# Fitting a minibinder to the strands of a secreted fungal protein

A surface built mostly from β-strands poses an awkward chemical problem when aromatic and aliphatic side chains sit beside charged ones. A binder has to cover the greasy parts without stripping water from a charge and leaving it unpartnered. The target here, a secreted protein from Sordariales (possibly a single domain of it), presented such a surface.

Target sequence: MHLPTIVSIFALAATTAADSMASYRECAAWNVACKSHRAVWFGPDGGHLVSADTGCREGAPGIREMCVDWSMWPPRGHFYYHGQGKRCFVHKHRLELGYNWSETSGDTQLDNWDEVNCTW

The starting design was an 88-residue minibinder that met the site with its second and third helices and a loop.

Starting binder: MSEELKENALKALELFRKTGKVDAKHKINTEKVEDEEDREFLKDVKLLLITAKQTPGKKPEVRAIFEEMLKKASPEEAEVVRLALEIV

Predicted starting complex, target first:
Amino acid sequence: MHLPTIVSIFALAATTAADSMASYRECAAWNVACKSHRAVWFGPDGGHLVSADTGCREGAPGIREMCVDWSMWPPRGHFYYHGQGKRCFVHKHRLELGYNWSETSGDTQLDNWDEVNCTW
Amino acid sequence: MSEELKENALKALELFRKTGKVDAKHKINTEKVEDEEDREFLKDVKLLLITAKQTPGKKPEVRAIFEEMLKKASPEEAEVVRLALEIV
Repeated sequence: MHLPTIVSIFALAATTAADSMASYRECAAWNVACKSHRAVWFGPDGGHLVSADTGCREGAPGIREMCVDWSMWPPRGHFYYHGQGKRCFVHKHRLELGYNWSETSGDTQLDNWDEVNCTW
Repeated sequence: MSEELKENALKALELFRKTGKVDAKHKINTEKVEDEEDREFLKDVKLLLITAKQTPGKKPEVRAIFEEMLKKASPEEAEVVRLALEIV
């Protein structure tokens, strides 16, 4: 009774809990001279500031590795919690926030990313 | 963080609170900030406020991150974060 129930609950939690990310950057002009991507990762333990630069890092607490790839279309990534297999996320939406009135250029972007079933 | 940068950040946050807008006239201008650590701090504040506005269901997580930022904040940074918390 006890062990089978625990296993079933764990399996259901793994299929119902989705992670997400919101990332932010500023560019000097339309996609030119963009600075480092700041981001917040939303996982089961809450939100955590991370880097969303292309590449891999230990990201948020419990994450063994989180990787972002801006070179793909749409941009995408994957991540691993300790003891879990590969999980994936993909860019879904960009909000263009405008530019500084005192500058001739400048572009503020917020990007939302959602967990999806891996196809990569 | 200088007193002047702090006051500019506080003014931008009050304007954001008053109008609810994140357009160019109401944002913290991080491109003009020379110090890298100050730039990154202000980017994080902007990221978190915009996220909370666009995704209200994430407000508790955003508040928790601001509370963690307060633990490491300088006096000037703490004033900015405390105002941000009032806005979330």

All structures and binding effects described here were computed, not measured. A script chose the substitutions, and each candidate was built on and compared with the best design so far, called the parent.

## 1. K32E and K58T

Binder K32, in a loop, had no steady target contact, while K58 in helix 3 rested on target F42. With both substitutions, the predicted interaction was undermined. T58 still reached F42 and E32 stayed free, but binder I50 lost target L110. Neither substitution could be blamed individually.

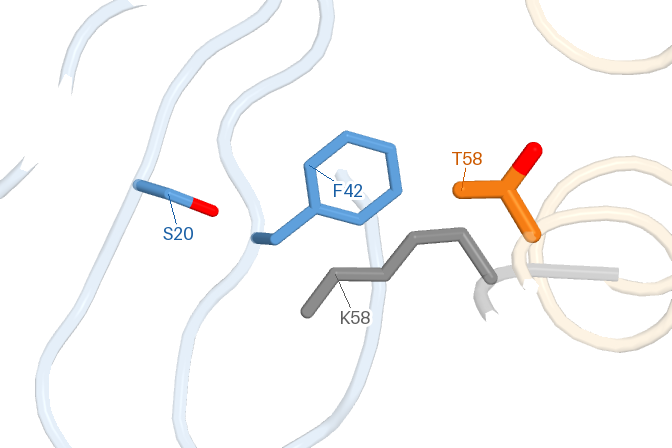
K58T near target S20 and F42, with the old side chain gray, the new one orange and target residues blue. Only one of the repeated predictions is pictured each time, with dashes for its possible hydrogen bonds; a bond that most other predictions lack is treated as absent in the text.

## 2. K43Y

Binder K43, in helix 2, lay against target Y24 and R38. Tyrosine was expected to leave binding about as it was. It added packing on target E26 and K35 and hydrogen bonds to the backbone of E26 and S36. Binder K46 lost its hydrogen bond to target Y24, however, so gains and losses may have cancelled. The parent stayed.

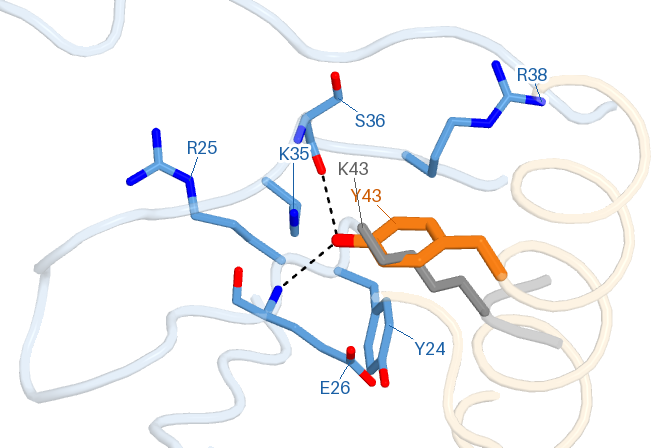
K43Y among target Y24, E26, K35, S36 and R38.

## 3. L48R

Binder L48, in helix 2, packed against target L49. Arginine gave a severely compromised predicted affinity, and no reliable bound structure emerged. A long, charged side chain was probably hard to accommodate in this hydrophobic spot.

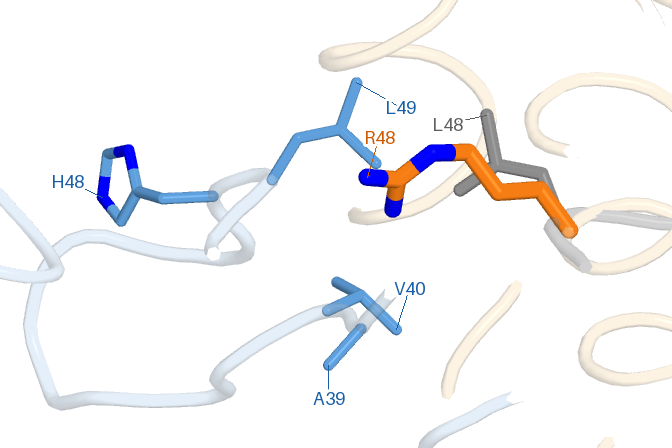
L48R laid onto the parent's pose, near target V40 and L49.

## 4. K32E and L47V

Binder K32 had no lasting partner, whereas L47 in helix 2 touched target S23, Y24, R38 and A39. The computed binding outlook for this pair was strongly negative. V47 reached only Y24, and binder K43 and K46 also lost contacts. Valine was plausibly too short, although a contribution from K32E could not be excluded.

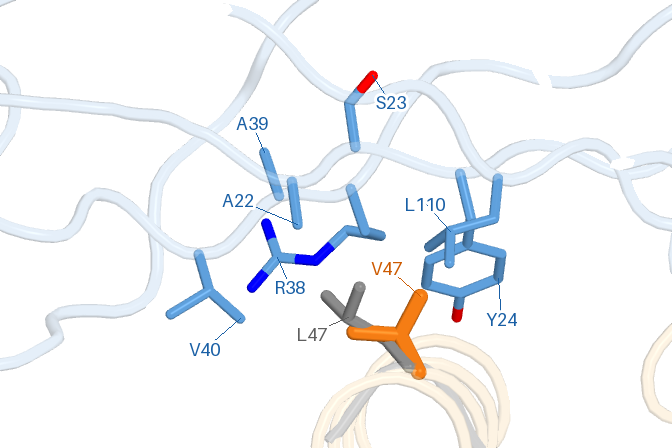
L47V beside target S23, Y24, R38 and A39.

## 5. D44P and K58P

Binder D44 formed a salt bridge with target R38 and touched L49, while binder K58 leaned on target F42. Relative to the parent, the prolines were predicted to strongly disfavor complex formation. The model found no convincing placement. Proline lacks the backbone NH that helices rely on, so either substitution could have distorted the fold, and D44P also removed a charge partner.

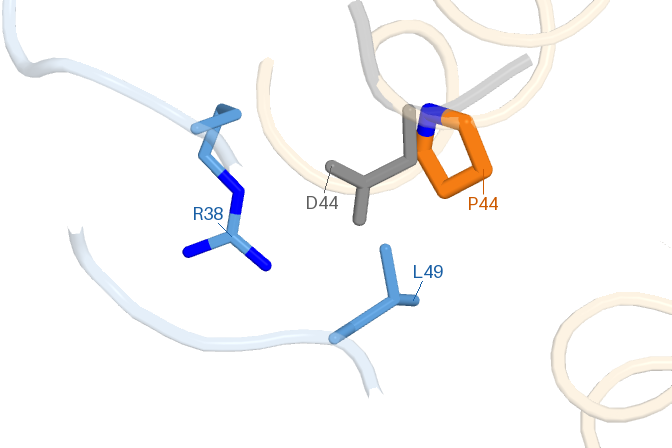
D44P laid onto the parent's pose, near target R38 and L49.

## 6. I65V

Binder I65, in helix 3, contacted target V40, G47 and L49. The I65V variant was predicted to bind more strongly, and it became the parent. Valine kept G47 and L49 but gave up V40, which binder L48 picked up. Removing a methyl group may have let helix 2 settle closer.

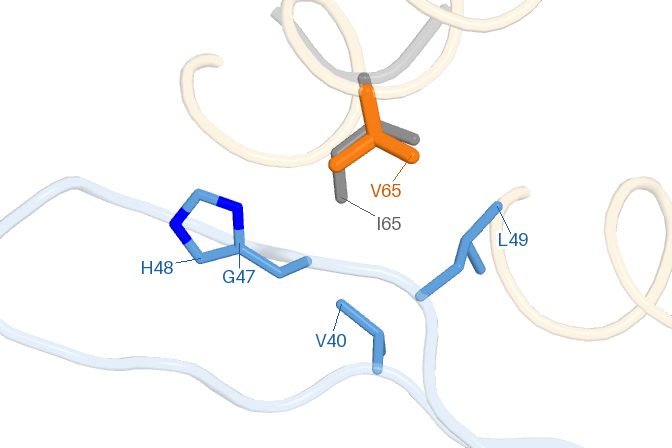
I65V facing target V40, G47 and L49.

## 7. T51N

Binder T51, in helix 2, sat against target F42. Due to T51N, the modelled interaction was badly undermined, leaving no trustworthy pose. Asparagine replaces threonine's methyl-bearing branch with a polar amide, likely a poor match for the aromatic ring.

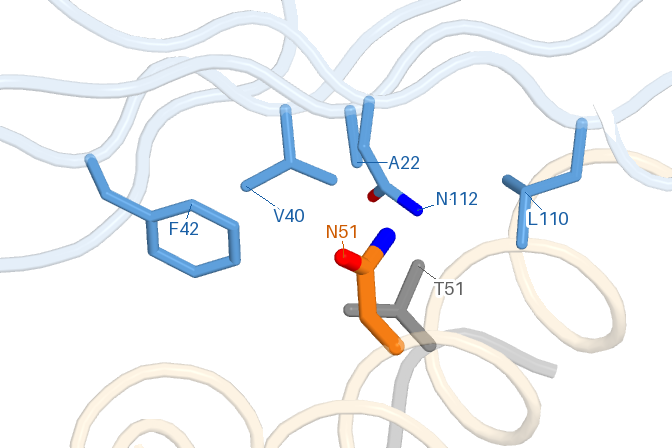
T51N near target A22, V40 and F42.

## 8. K46L

Binder K46, in helix 2, packed on target Y24, hydrogen-bonded to it and formed a salt bridge with E26. Leucine was expected to leave binding essentially unchanged, and was not adopted. It kept only the Y24 packing, suggesting that the lysine's polar bonds had added little net benefit.

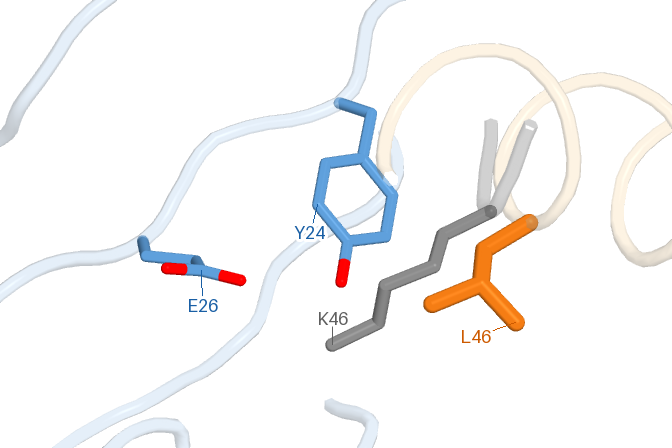
K46L beside target Y24 and E26.

## 9. T30I and K32R

Binder loop residue T30 hydrogen-bonded to target E26, and K32 had no regular contact. Introduced together, the substitutions compromised predicted affinity. I30 only grazed E26, and R32 found no partner. A hydrophobic group beside a carboxylate may have been unfavorable, but the two effects were not separated.

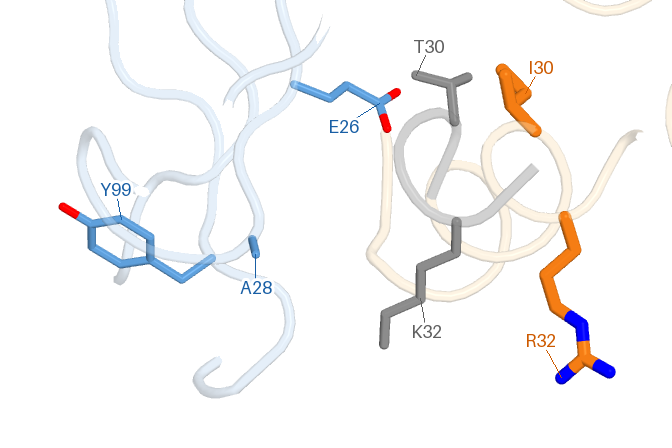
T30I and K32R, with target E26, A28 and Y99.

## 10. L47P

In this parent, binder L47 nestled among target A22, S23, Y24, R38, A39 and V40. The modelled binding outlook with proline was strongly negative. P47 retained only Y24, the binder shifted, and its K46 and L48 lost contacts. As with valine, a shorter side chain apparently could not fill the space, and proline may also have bent the helix.

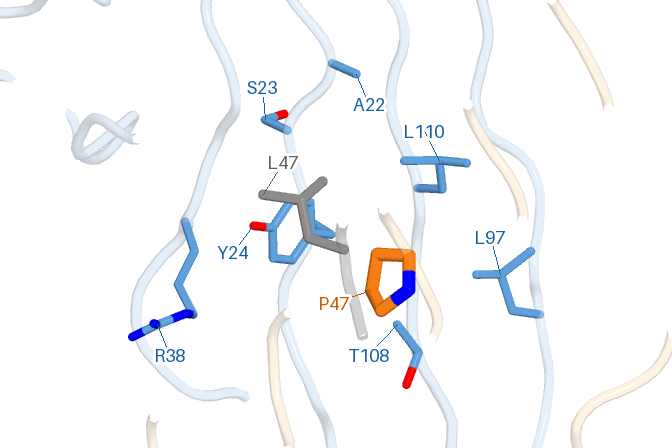
L47P near target A22, S23, Y24 and R38.

## 11. Q54K and K58Q

Binder Q54 touched target L95, and binder K58 touched target F42. Compared with the parent, this pair was predicted to strongly disfavor association. K54 spread across target L95, L97 and L110, and Q58 kept F42, but binder L47 lost target A22 and V40. A charge among leucines was one possible cost, though K58Q could also have mattered.

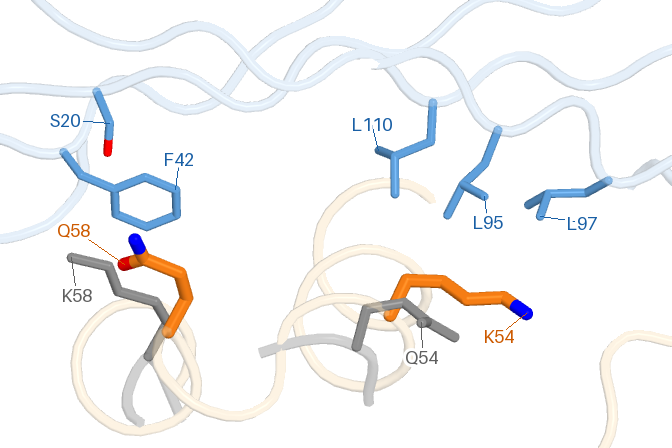
Q54K and K58Q, with target F42, L95, L97 and L110.

## 12. V22I and L48I

Binder loop residue V22 merely brushed target L97, while binder L48 packed on target V40 and L49. This variant was expected to bind much less strongly. I22 made no steady contact, I48 lost V40, and the binder moved, bringing its K43 near the like charge of target K35. Isoleucine's earlier branch point may have spoiled the fit at 48, but it was not tested alone.

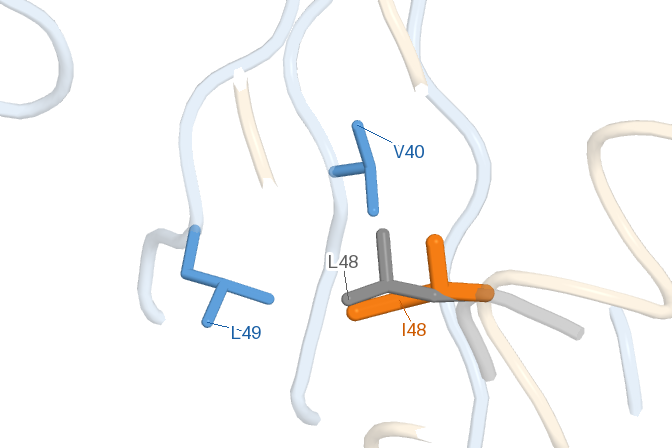
L48I beside target V40 and L49.

## 13. T30E

Binder T30 still supplied a hydrogen bond to target E26. With glutamate there, the predicted interaction was largely undisturbed, and the parent was retained. E30 gave up the bond and sat near E26's like charge, so that bond was seemingly dispensable. Water around the loop may have softened the repulsion.

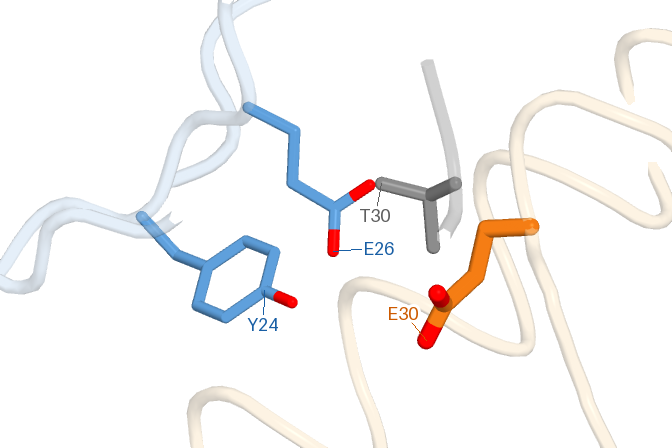
T30E near target Y24 and E26.

## 14. K46R

Binder K46 engaged target Y24 and E26. Arginine was expected to leave binding much as it was, and was not carried forward. It kept the packing and hydrogen bond with Y24 but lost the E26 salt bridge. As with leucine, covering Y24 appeared to suffice.

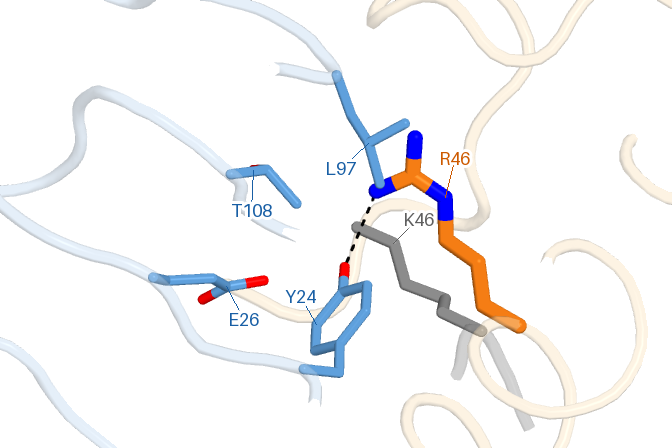
K46R alongside target Y24 and E26.

## 15. K27L and K43M

Binder loop residue K27 had no steady contact in this parent. Binder K43 packed on target Y24 and R38 and hydrogen-bonded to the S36 backbone. Together, the substitutions improved predicted affinity, and both entered the new parent.

L27 remained free, M43 lay across target Y24, E26 and R38, and binder E31 gained a hydrogen bond to target S102. Removing a positive charge near R38 may have helped, but uncharged tyrosine had brought no gain, and neither substitution was isolated.

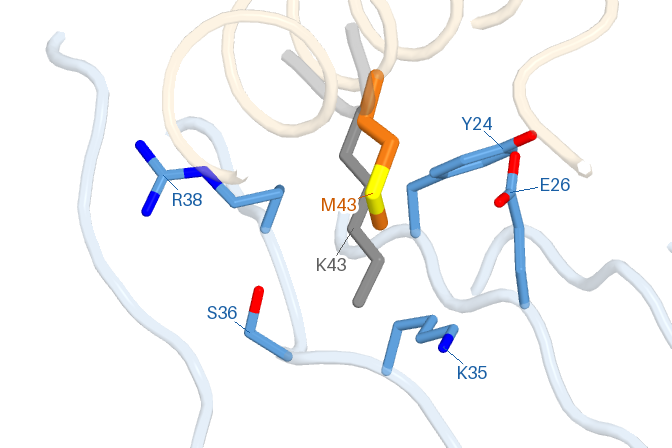
K43M among target Y24, E26, S36 and R38.

## 16. V65M

Binder V65 rested on target G47 and L49. The computed binding outlook with methionine was strongly negative. M65 added target V40 and H48, yet binder E31, L47 and Q54 lost contacts with target S102, S23 and N112, respectively. The longer side chain probably propped the binder away from its other partners.

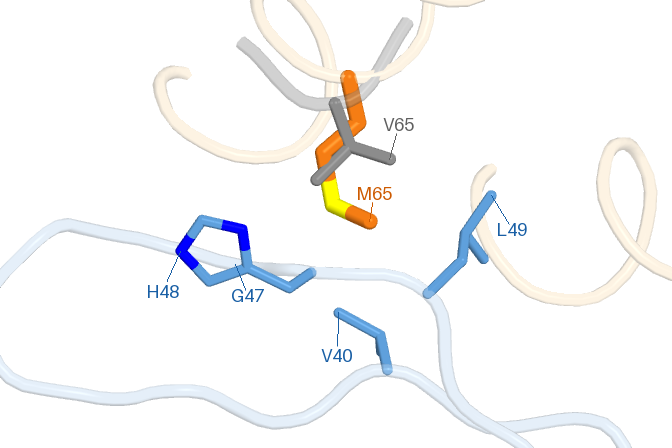
V65M facing target V40, G47, H48 and L49.

## 17. M43I and V81I

Binder M43 covered target Y24, E26 and R38, while V81 in helix 4 had no steady target contact. Relative to the parent, the pair seemed to leave modelled complex formation unaffected, and neither was kept. I43 exchanged target E26 for S36, and I81 stayed out of contact. Position 43 apparently accepted another aliphatic shape.

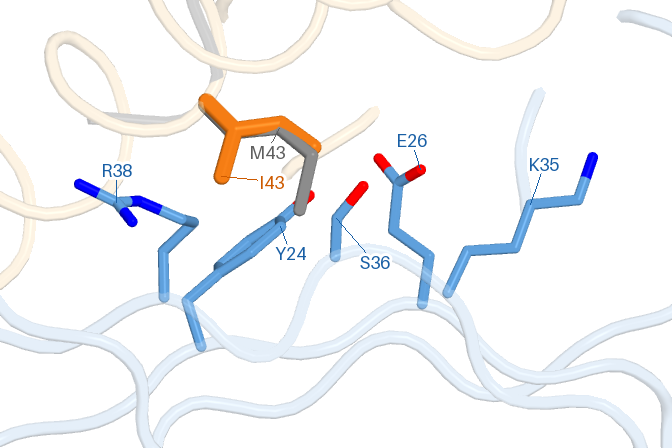
M43I near target Y24, E26, S36 and R38.

## 18. M43F and V65I

Binder M43 spanned target Y24, E26 and R38, and binder V65 met target G47 and L49. The double variant was predicted to bind far less strongly. F43 traded target Y24 for K35, I65 regained target V40, and binder L47 lost target A22 and S23. Renewed crowding at 65 would fit the earlier candidates, although phenylalanine may have contributed.

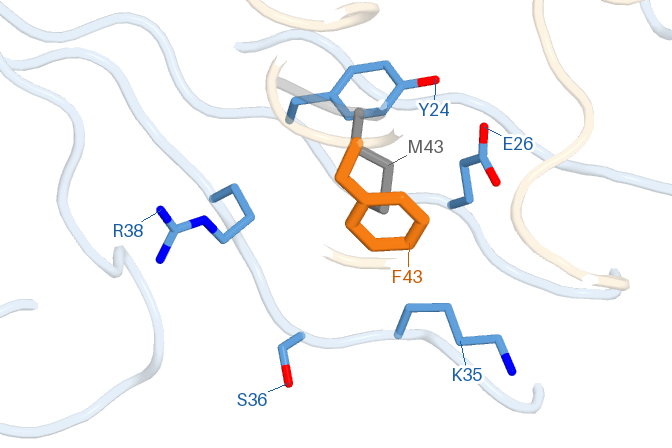
M43F among target Y24, E26, K35 and R38.

## What the predictions favor

The best design was candidate 15, carrying K27L, K43M and I65V. Its predicted binding was far better than the starting design's, with a confidently modelled interface.

Final binder: MSEELKENALKALELFRKTGKVDAKHLINTEKVEDEEDREFLMDVKLLLITAKQTPGKKPEVRAVFEEMLKKASPEEAEVVRLALEIV

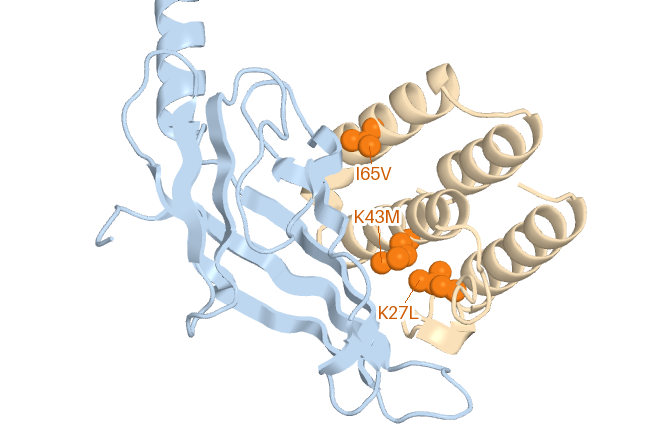
The final complex, with the target pale blue, the binder pale orange and side chains that differ from the start as orange spheres.

The predictions favored a closely fitted hydrophobic core on helix 2: leucine at binder 47 between target Y24 and V40, leucine at 48 against target V40 and L49, and threonine at 51 on target F42. At binder 65, facing target G47 and L49, compact valine did better than isoleucine or methionine. Binder D44 paired with target R38, and Q54 and K58 met target N112 and F42, but these were only changed in pairs, so their individual importance remained uncertain.

The rim was more forgiving. Binder 43 suited methionine or isoleucine, 46 accepted several side chains that covered target Y24, and neither the salt bridge nor the hydrogen bond to target E26 appeared essential. The predictions argued against helix prolines, charges or amides in the core, shortening position 47, and extra bulk that won local contacts at the expense of the overall fit.